Designing a minibinder for a Microbulbifer glycosyl transferase family 28 protein

The target is a Microbulbifer protein containing a glycosyl transferase family 28 C-terminal domain.

Target sequence: MSLIFLTTGTRAPFDRLVRIVDHWAEKNPGVQIVAQIGTGRYRPRHIEATRFLCRGDYQVLARDCRLMIAHAGMGSVLSALEHGKPLVMMPRNDLHGECTNDHQFGTARRISGLPGVYTVHNAAQLIQRLDNHHELRAPDQMQASPRQLELAQFIMGFIKQLPQYESLEN

The binder is a helical miniprotein of 73 residues, starting from this sequence: DEDDELVDEFLDVLFSMLNFSELSKEEKKEVAKLIRYVEKVKKNPPSSKYKLVVKLVKKIKKRFPDWEKEMSQ

Co-folded model of the target and the binder:
């Protein structure tokens, strides 16, 4: 299966990302790309695009793709990690007028170093990753050290205290 | 702000846990839910929920003062 799932989230446009991927797809017609573009104004010509996906359709695409391309959004990153997918991630940039850069940029910096997350900042970097998309891999699972596991188990003990306040979704 | 730093460190730890082979799929799903919860709470400061998260993070860090180093290694 050679499906690539592109998402820019639903809150802010990210035409720069969509445009680069659409142009790449023109030169790579053997790769199927399905995109959620939200409020973007760019009309892609070489990829399938939908403004908003229901949760079920989103989950099917995330499950069935071999690669996710996304903005630096928590939902997209967690979905890629949850489904064991490599992720090419492009943070929005205020210099391009791409929405607020409040302290959510800390999230992008924090996740840029995760295995399986391939952070790109411009067209050249994104195109390079896409040209080599066959080589992108989900992160290897790692064996936790005894101290790491002790910390994880301690944290897991607190999760039960939080669910009674949750408005969480899967 | 120092509380914001603590919450960000907590998020880093939670993300690292998603790759542990010792956690089941169900446990990793719970970690992902916690990440989403913490991010939502962080967007709406200051609240009683945010203060609870900070309080829990402080308890964890008291028990594991070098937790950031533990998870990066």
């Amino acid at each position: 299966m050679s499906l690539i799932f592109l998402t820019t989230g639903t809150r802010a446009p990210f035409d720069r990302l969509v445009r680069i991927v659409d142009h790449w797809a023109e030169k790579n017609p053997g790769v199927q790309i399905v995109a959620q573009i939200g409020t973007g104004r760019y009309r892609p010509r070489h990829i399938e695009a939908t403004r908003f996906l229901c949760r079920g359709d989103y989950q099917v695409l995330a499950r069935d793709c071999r690669l996710m391309i996304a903005h630096a959004g928590m939902g997209s990153v967690l979905s890629a990690l949850e489904h064991g997918k490599p992720l090419v991630m492009m943070p929005r940039n205020d210099l391009h007028g791409e929405c607020t850069n409040d302290h959510q940029f800390g999230t992008a910096r924090r996740i840029s170093g995760l295995p399986g997350v391939y952070t790109v900042h411009n067209a050249a970097q994104l195109i390079q990753r896409l040209d080599n998309h066959h080589e992108l891999r989900a992160p290897d699972q790692m064996q936790a050290s005894p101290r790491q596991l002790e910390l994880a188990q301690f944290i897991m003990g607190f999760i039960k205290q939080l669910p009674q306040y949750e408005s969480l979704e899967n | 702000d120092e509380d914001d730093e603590l919450v960000d460190e907590f998020l880093d730890v939670l993300f690292s846990m998603l790759n542990f082979s010792e956690l089941s799929k169900e446990e990793k799903k719970e970690v992902a839910k916690l990440i989403r919860y913490v991010e939502k709470v962080k967007k709406n400061p200051p609240s009683s929920k945010y203060k609870l998260v900070v309080k829990l993070v402080k308890k964890i860090k008291k028990r594991f003062p070098d937790w950031e180093k533990e998870m990066s290694q």

The target site includes a helical surface around M74, L78 and R110, a loop running through M142 and A144, and the helix and tail from R147 to L168. All structures and binding effects described here are computed, and none has been measured. Mutations are always in the binder, and each mutant is compared with the current lead, initially the starting design.

What does F20Q+K28N+L52Y do? F20 rests on target M142, A144, Q148 and A152, K28 hydrogen-bonds to target Q141, and L52 grazes target L162. The mutant comes out behind in the prediction. Q20 keeps only A144 and N28 has no steady partner, losses that probably outweigh the packing of Y52 on target L162 and P163.

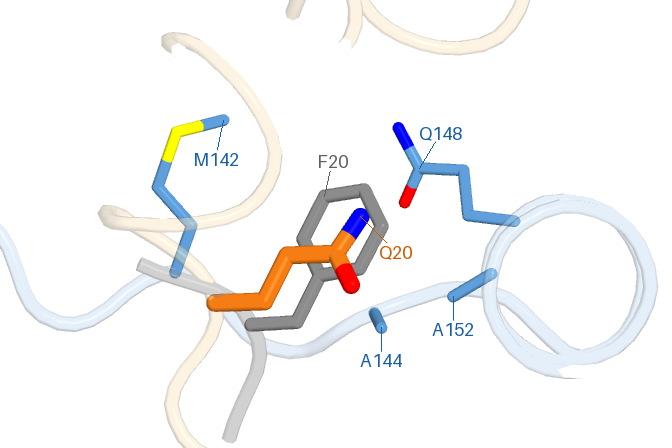
F20Q beside target M142, A144, Q148 and A152, with the old side chain gray, the new one orange and target residues blue. Throughout, dashed lines are the polar contacts of just the one model drawn; the discussion ignores those that don't recur across predictions.

How does L14M+F20A+E27W fare? Besides F20, it replaces L14, which brushes target I155, and E27, which lies against target M156. It ranks worse. M14 packs on I155 and W27 on target A152, but A20 hardly reaches the target loop. The missing ring is a plausible cause, though the mutations are not tested separately.

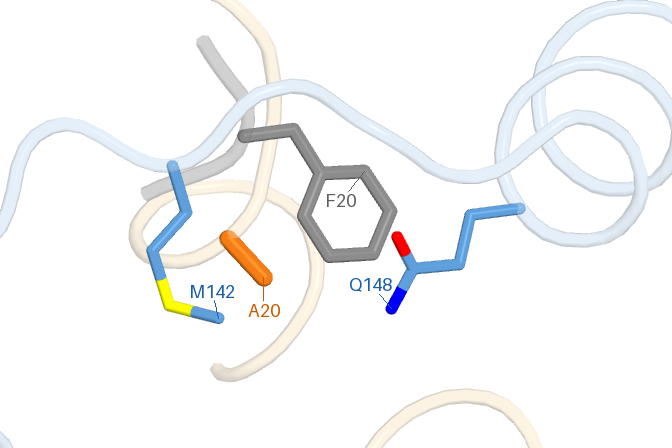
F20A near target M142 and Q148, with the old binder laid onto the new pose.

What about Y37F alone? Y37 sits in the binder's second helix, against L162, Y165 and L168 of the target's tail. The calculation finds little difference. F37 lies against target E166 instead, which suggests that neither the hydroxyl nor those particular tail contacts are essential.

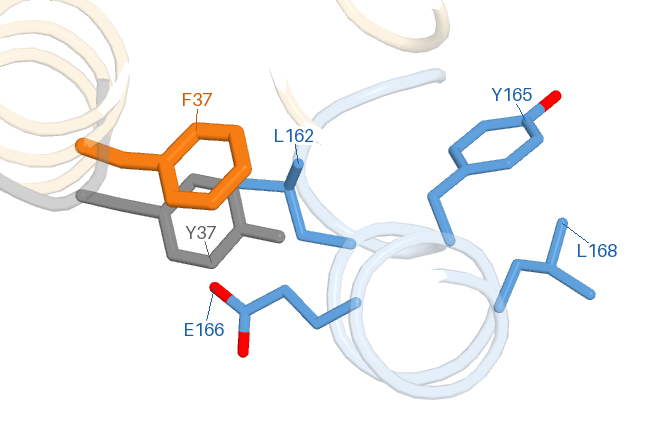
Y37F with target L162, Y165, E166 and L168.

What follows from L18K+E39A+W67E? L18 lightly touches target L78, L81 and Q141. E39 packs on target M74 and forms a salt bridge with target R110, while W67 covers target L151. The result is a predicted loss. A39 gives up the salt bridge, and K18 and E67 put charges beside the target leucines L81 and L151, respectively. Any of these could be responsible.

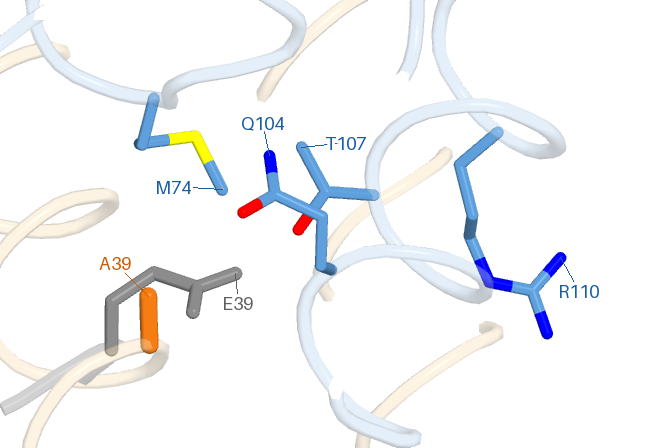
E39A with target M74, Q104, T107 and R110.

How does D8R+E39Q+M71A compare? D8 and E39 both form salt bridges with target R110, and M71 packs on target Q148 and L151. This combination is expected to hurt. Both bridges disappear and R8 brings a positive charge close to the arginine, a likely penalty. A71 also leaves L151, so charge may not be the whole explanation.

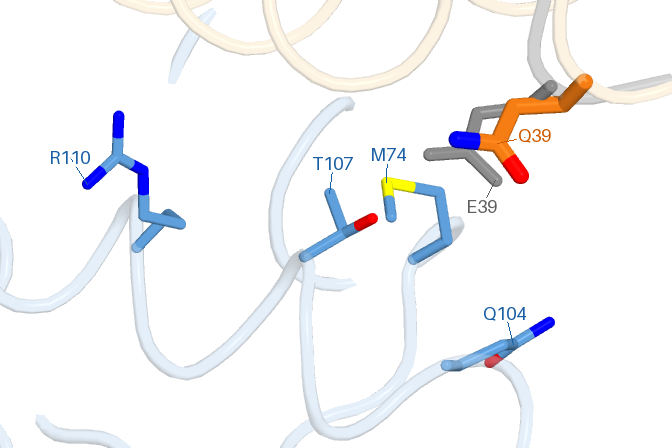
E39Q with target M74, Q104, T107 and R110.

What happens with F15Y+M17P+K29Y? In the first helix, F15 nestles among target M74, L78, L81, I111 and L114, and M17 lies on target A152, I155 and M156. K29 just reaches target E82. The mutant ranks far worse, and no reliable bound structure emerges. Without contacts to inspect, the cause is uncertain: proline may break the helix, or the hydroxyl of Y15 may suit its greasy surroundings poorly.

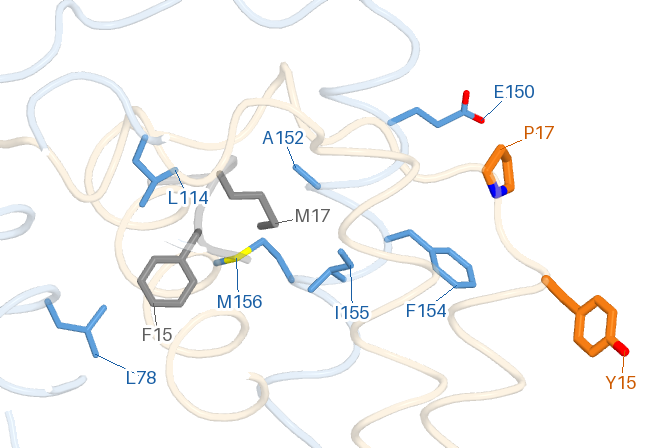
F15Y and M17P, laid onto the earlier design's pose, with target L78, L114, E150, A152, F154, I155 and M156.

What is the effect of S21K? S21, in the loop after the first helix, hydrogen-bonds to the backbone of target M142 through both its side chain and its own backbone. The ranking is essentially unchanged. K21 keeps the backbone bond and packs on target Q141 and M142, perhaps making up for the lost hydroxyl.

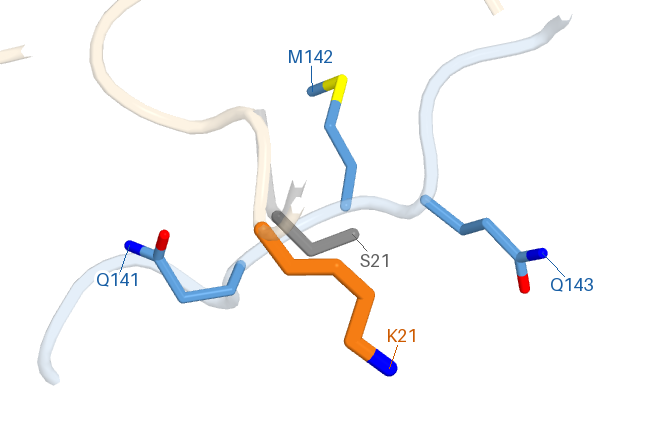
S21K with target Q141, M142 and Q143.

Where does R36L land? R36, in the second helix, leans on target L78. The mutant comes out ahead in the prediction and becomes the current lead. L36 packs on target M74 and L168, and leucine probably suits these nonpolar neighbors better than a charged arginine does. Other contacts shift too: binder F15 trades target L78 and L81 for R110, and binder N19 gains a hydrogen bond to the backbone of target D140.

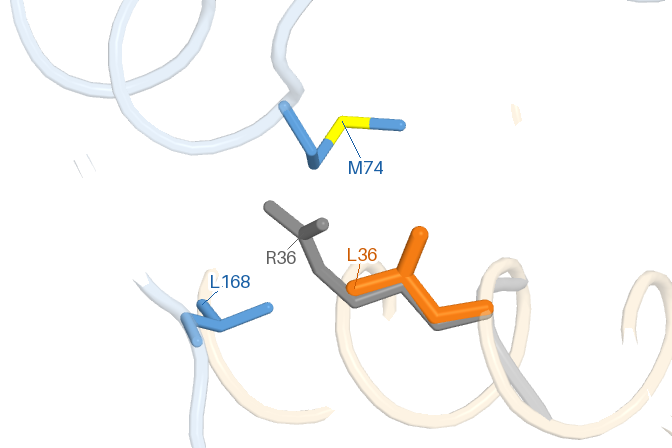
R36L with target M74 and L168, with the old binder laid onto the new pose.

With L36 in place, what does E22L do? The loop residue E22 touches target Q143, A144 and L149 and hydrogen-bonds to the A144 backbone. The mutant ranks about level with the current lead. L22 retains only L149, so the hydrogen bond seems dispensable, at least when a sizeable nonpolar side chain takes over.

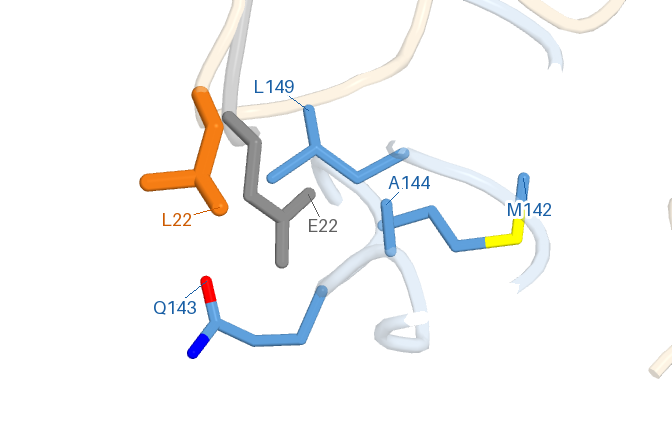
E22L with target M142, Q143, A144 and L149.

And F20S+E22Q+K42M? F20 and E22 both lie along the target loop around A144, whereas K42 has no consistent partner in the current lead. The calculation disfavors this mutant. Q22 preserves the glutamate's contacts and M42 stays free of the target, but S20 only skims the loop. Position 20 is therefore the likeliest source of the loss.

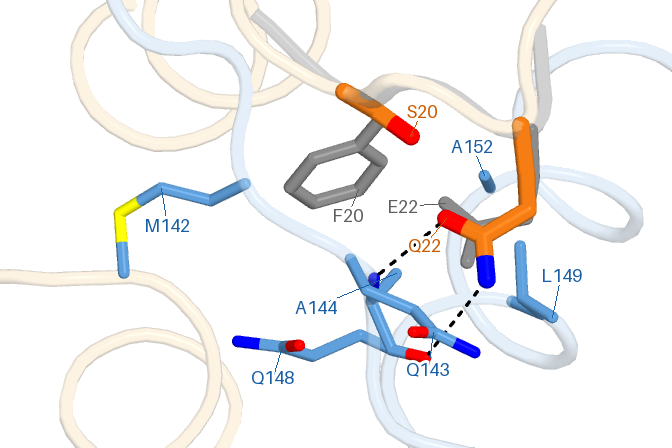
E22Q and F20S with target M142, Q143, A144, Q148, L149 and A152.

What comes of V13A+M17A+E22S? V13 now grazes target L151 and I155, M17 packs on target A152, I155 and M156, and E22 holds the target loop. The predicted loss is large. A13 loses touch with the target, A17 only brushes A152, and S22 makes faint contact with A144 and L149. Shortening these side chains together probably leaves too little packing, with M17 a leading suspect.

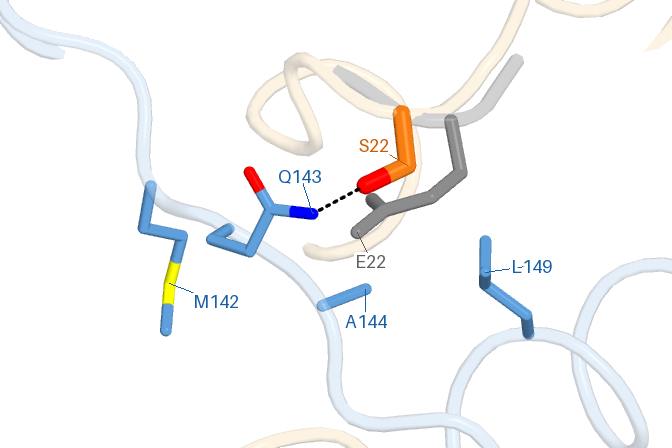
E22S with target M142, Q143, A144 and L149.

How does D8E+K29R+K33R perform? D8 has a salt bridge and a backbone hydrogen bond with target R110, K29 touches target L168, and K33 touches target Y165 and L168. The calculation favors this mutant, making it the current lead, with L36 retained. E8 and R33 keep their predecessors' partners, while R29 adds a salt bridge to target E82. That bridge may help, but binder K25 loses its own bridge to E82, so the contacts do not fully explain the gain, and no single mutation can be credited.

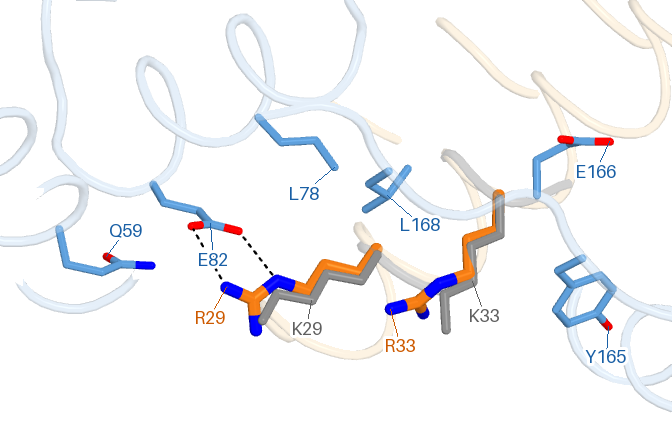
K29R and K33R with target Q59, L78, E82, Y165, E166 and L168.

What does L14I change? L14, in the first helix, makes only glancing contact with target I155. The mutant falls far behind in the prediction and yields no trustworthy bound structure. So light a contact cannot explain this. Isoleucine branches close to the backbone and may disturb the helix or the binder's core, whereas the earlier mutant carrying unbranched M14 still had a modelled interface.

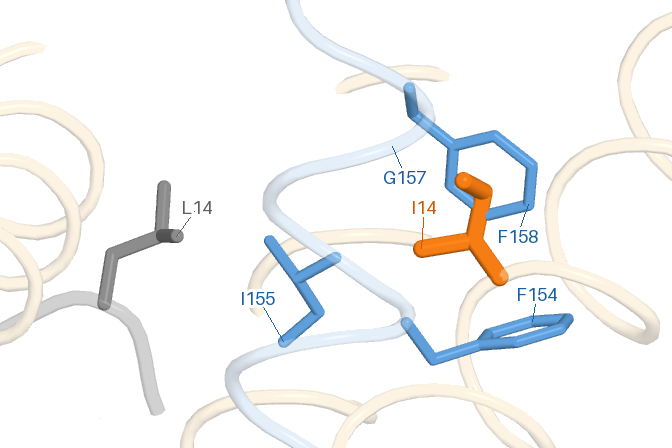
L14I, laid onto the earlier design's pose, with target F154, I155, G157 and F158.

How does F20L+L52K+W67F rank? F20 spans target M142, A144, Q148 and A152, L52 packs on target L162, and W67 on target L151. The prediction is roughly a tie. L20 keeps only A144, F67 still covers L151, and K52 stays on L162 while hydrogen-bonding to the backbone of target Q161. Leucine may be large and nonpolar enough for position 20, or the new bond may offset a loss there.

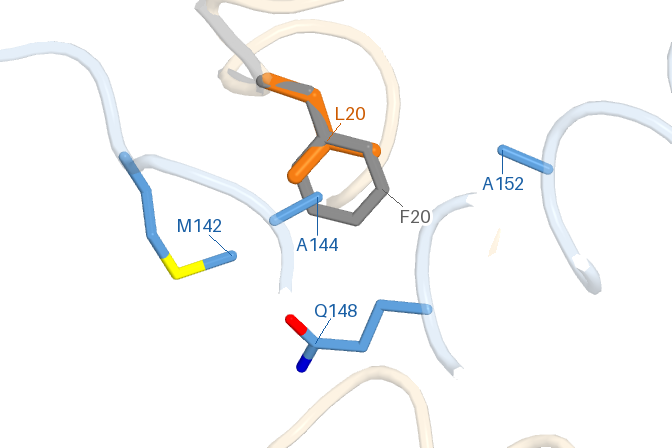
F20L with target M142, A144, Q148 and A152.

What about L56F+I60Q+W67F? In the third helix, L56 packs on target F158 and L162, and I60 on target F154, I155 and F158. W67 lies on target L151. No clear predicted gain or loss results. F56 takes over the partners of I60, Q60 touches target L151 and F154, and F67 remains on L151. The larger ring at 56 plausibly compensates for the polar residue at 60.

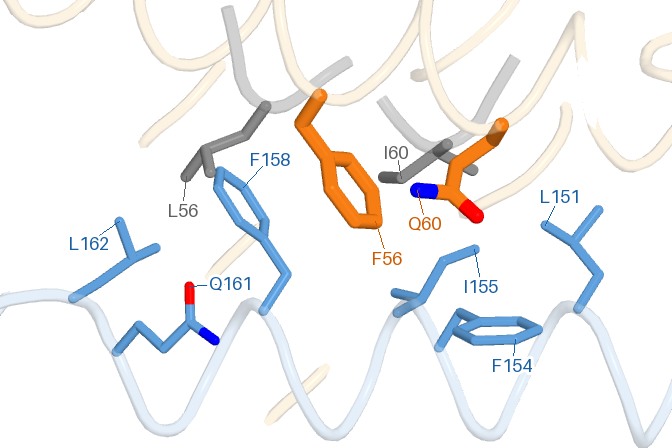
L56F and I60Q with target L151, F154, I155, F158, Q161 and L162.

The best design overall is D8E+K29R+K33R+R36L, which ranks far better than the start and has a confidently predicted interface.

Final sequence: DEDDELVEEFLDVLFSMLNFSELSKEEKREVARLILYVEKVKKNPPSSKYKLVVKLVKKIKKRFPDWEKEMSQ

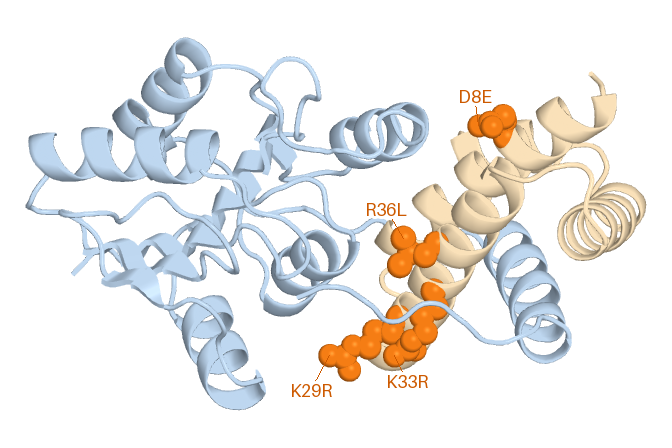
The final complex, with the target pale blue, the binder pale orange and side chains that differ from the start as orange spheres.

For this target, the predictions favor broad nonpolar packing edged with complementary charges. Binder F15 sits against target M74, I111 and L114, while binder F10, M17, L56, I60, F64 and W67 cover the target helix from L151 to F158. Position 20 appears to need a large nonpolar side chain, and leucine at 36, near target M74, is the only mutation favored on its own. Around these, the preferred design has acidic residues at 8 and 12 facing target R110, arginine at 29 facing target E82, arginine at 33 on the target's tail, and backbone hydrogen bonds from 19 and 21 to target M142.

Positions 21, 22 and 37 accept the single substitutions tried, and phenylalanine at 67 appears tolerable. The clearest thing to avoid is isoleucine at 14. On evidence from combined mutations only, the predictions also discourage small or polar residues at 20, alanine or proline at 17, and removing or reversing the negative charges near target R110.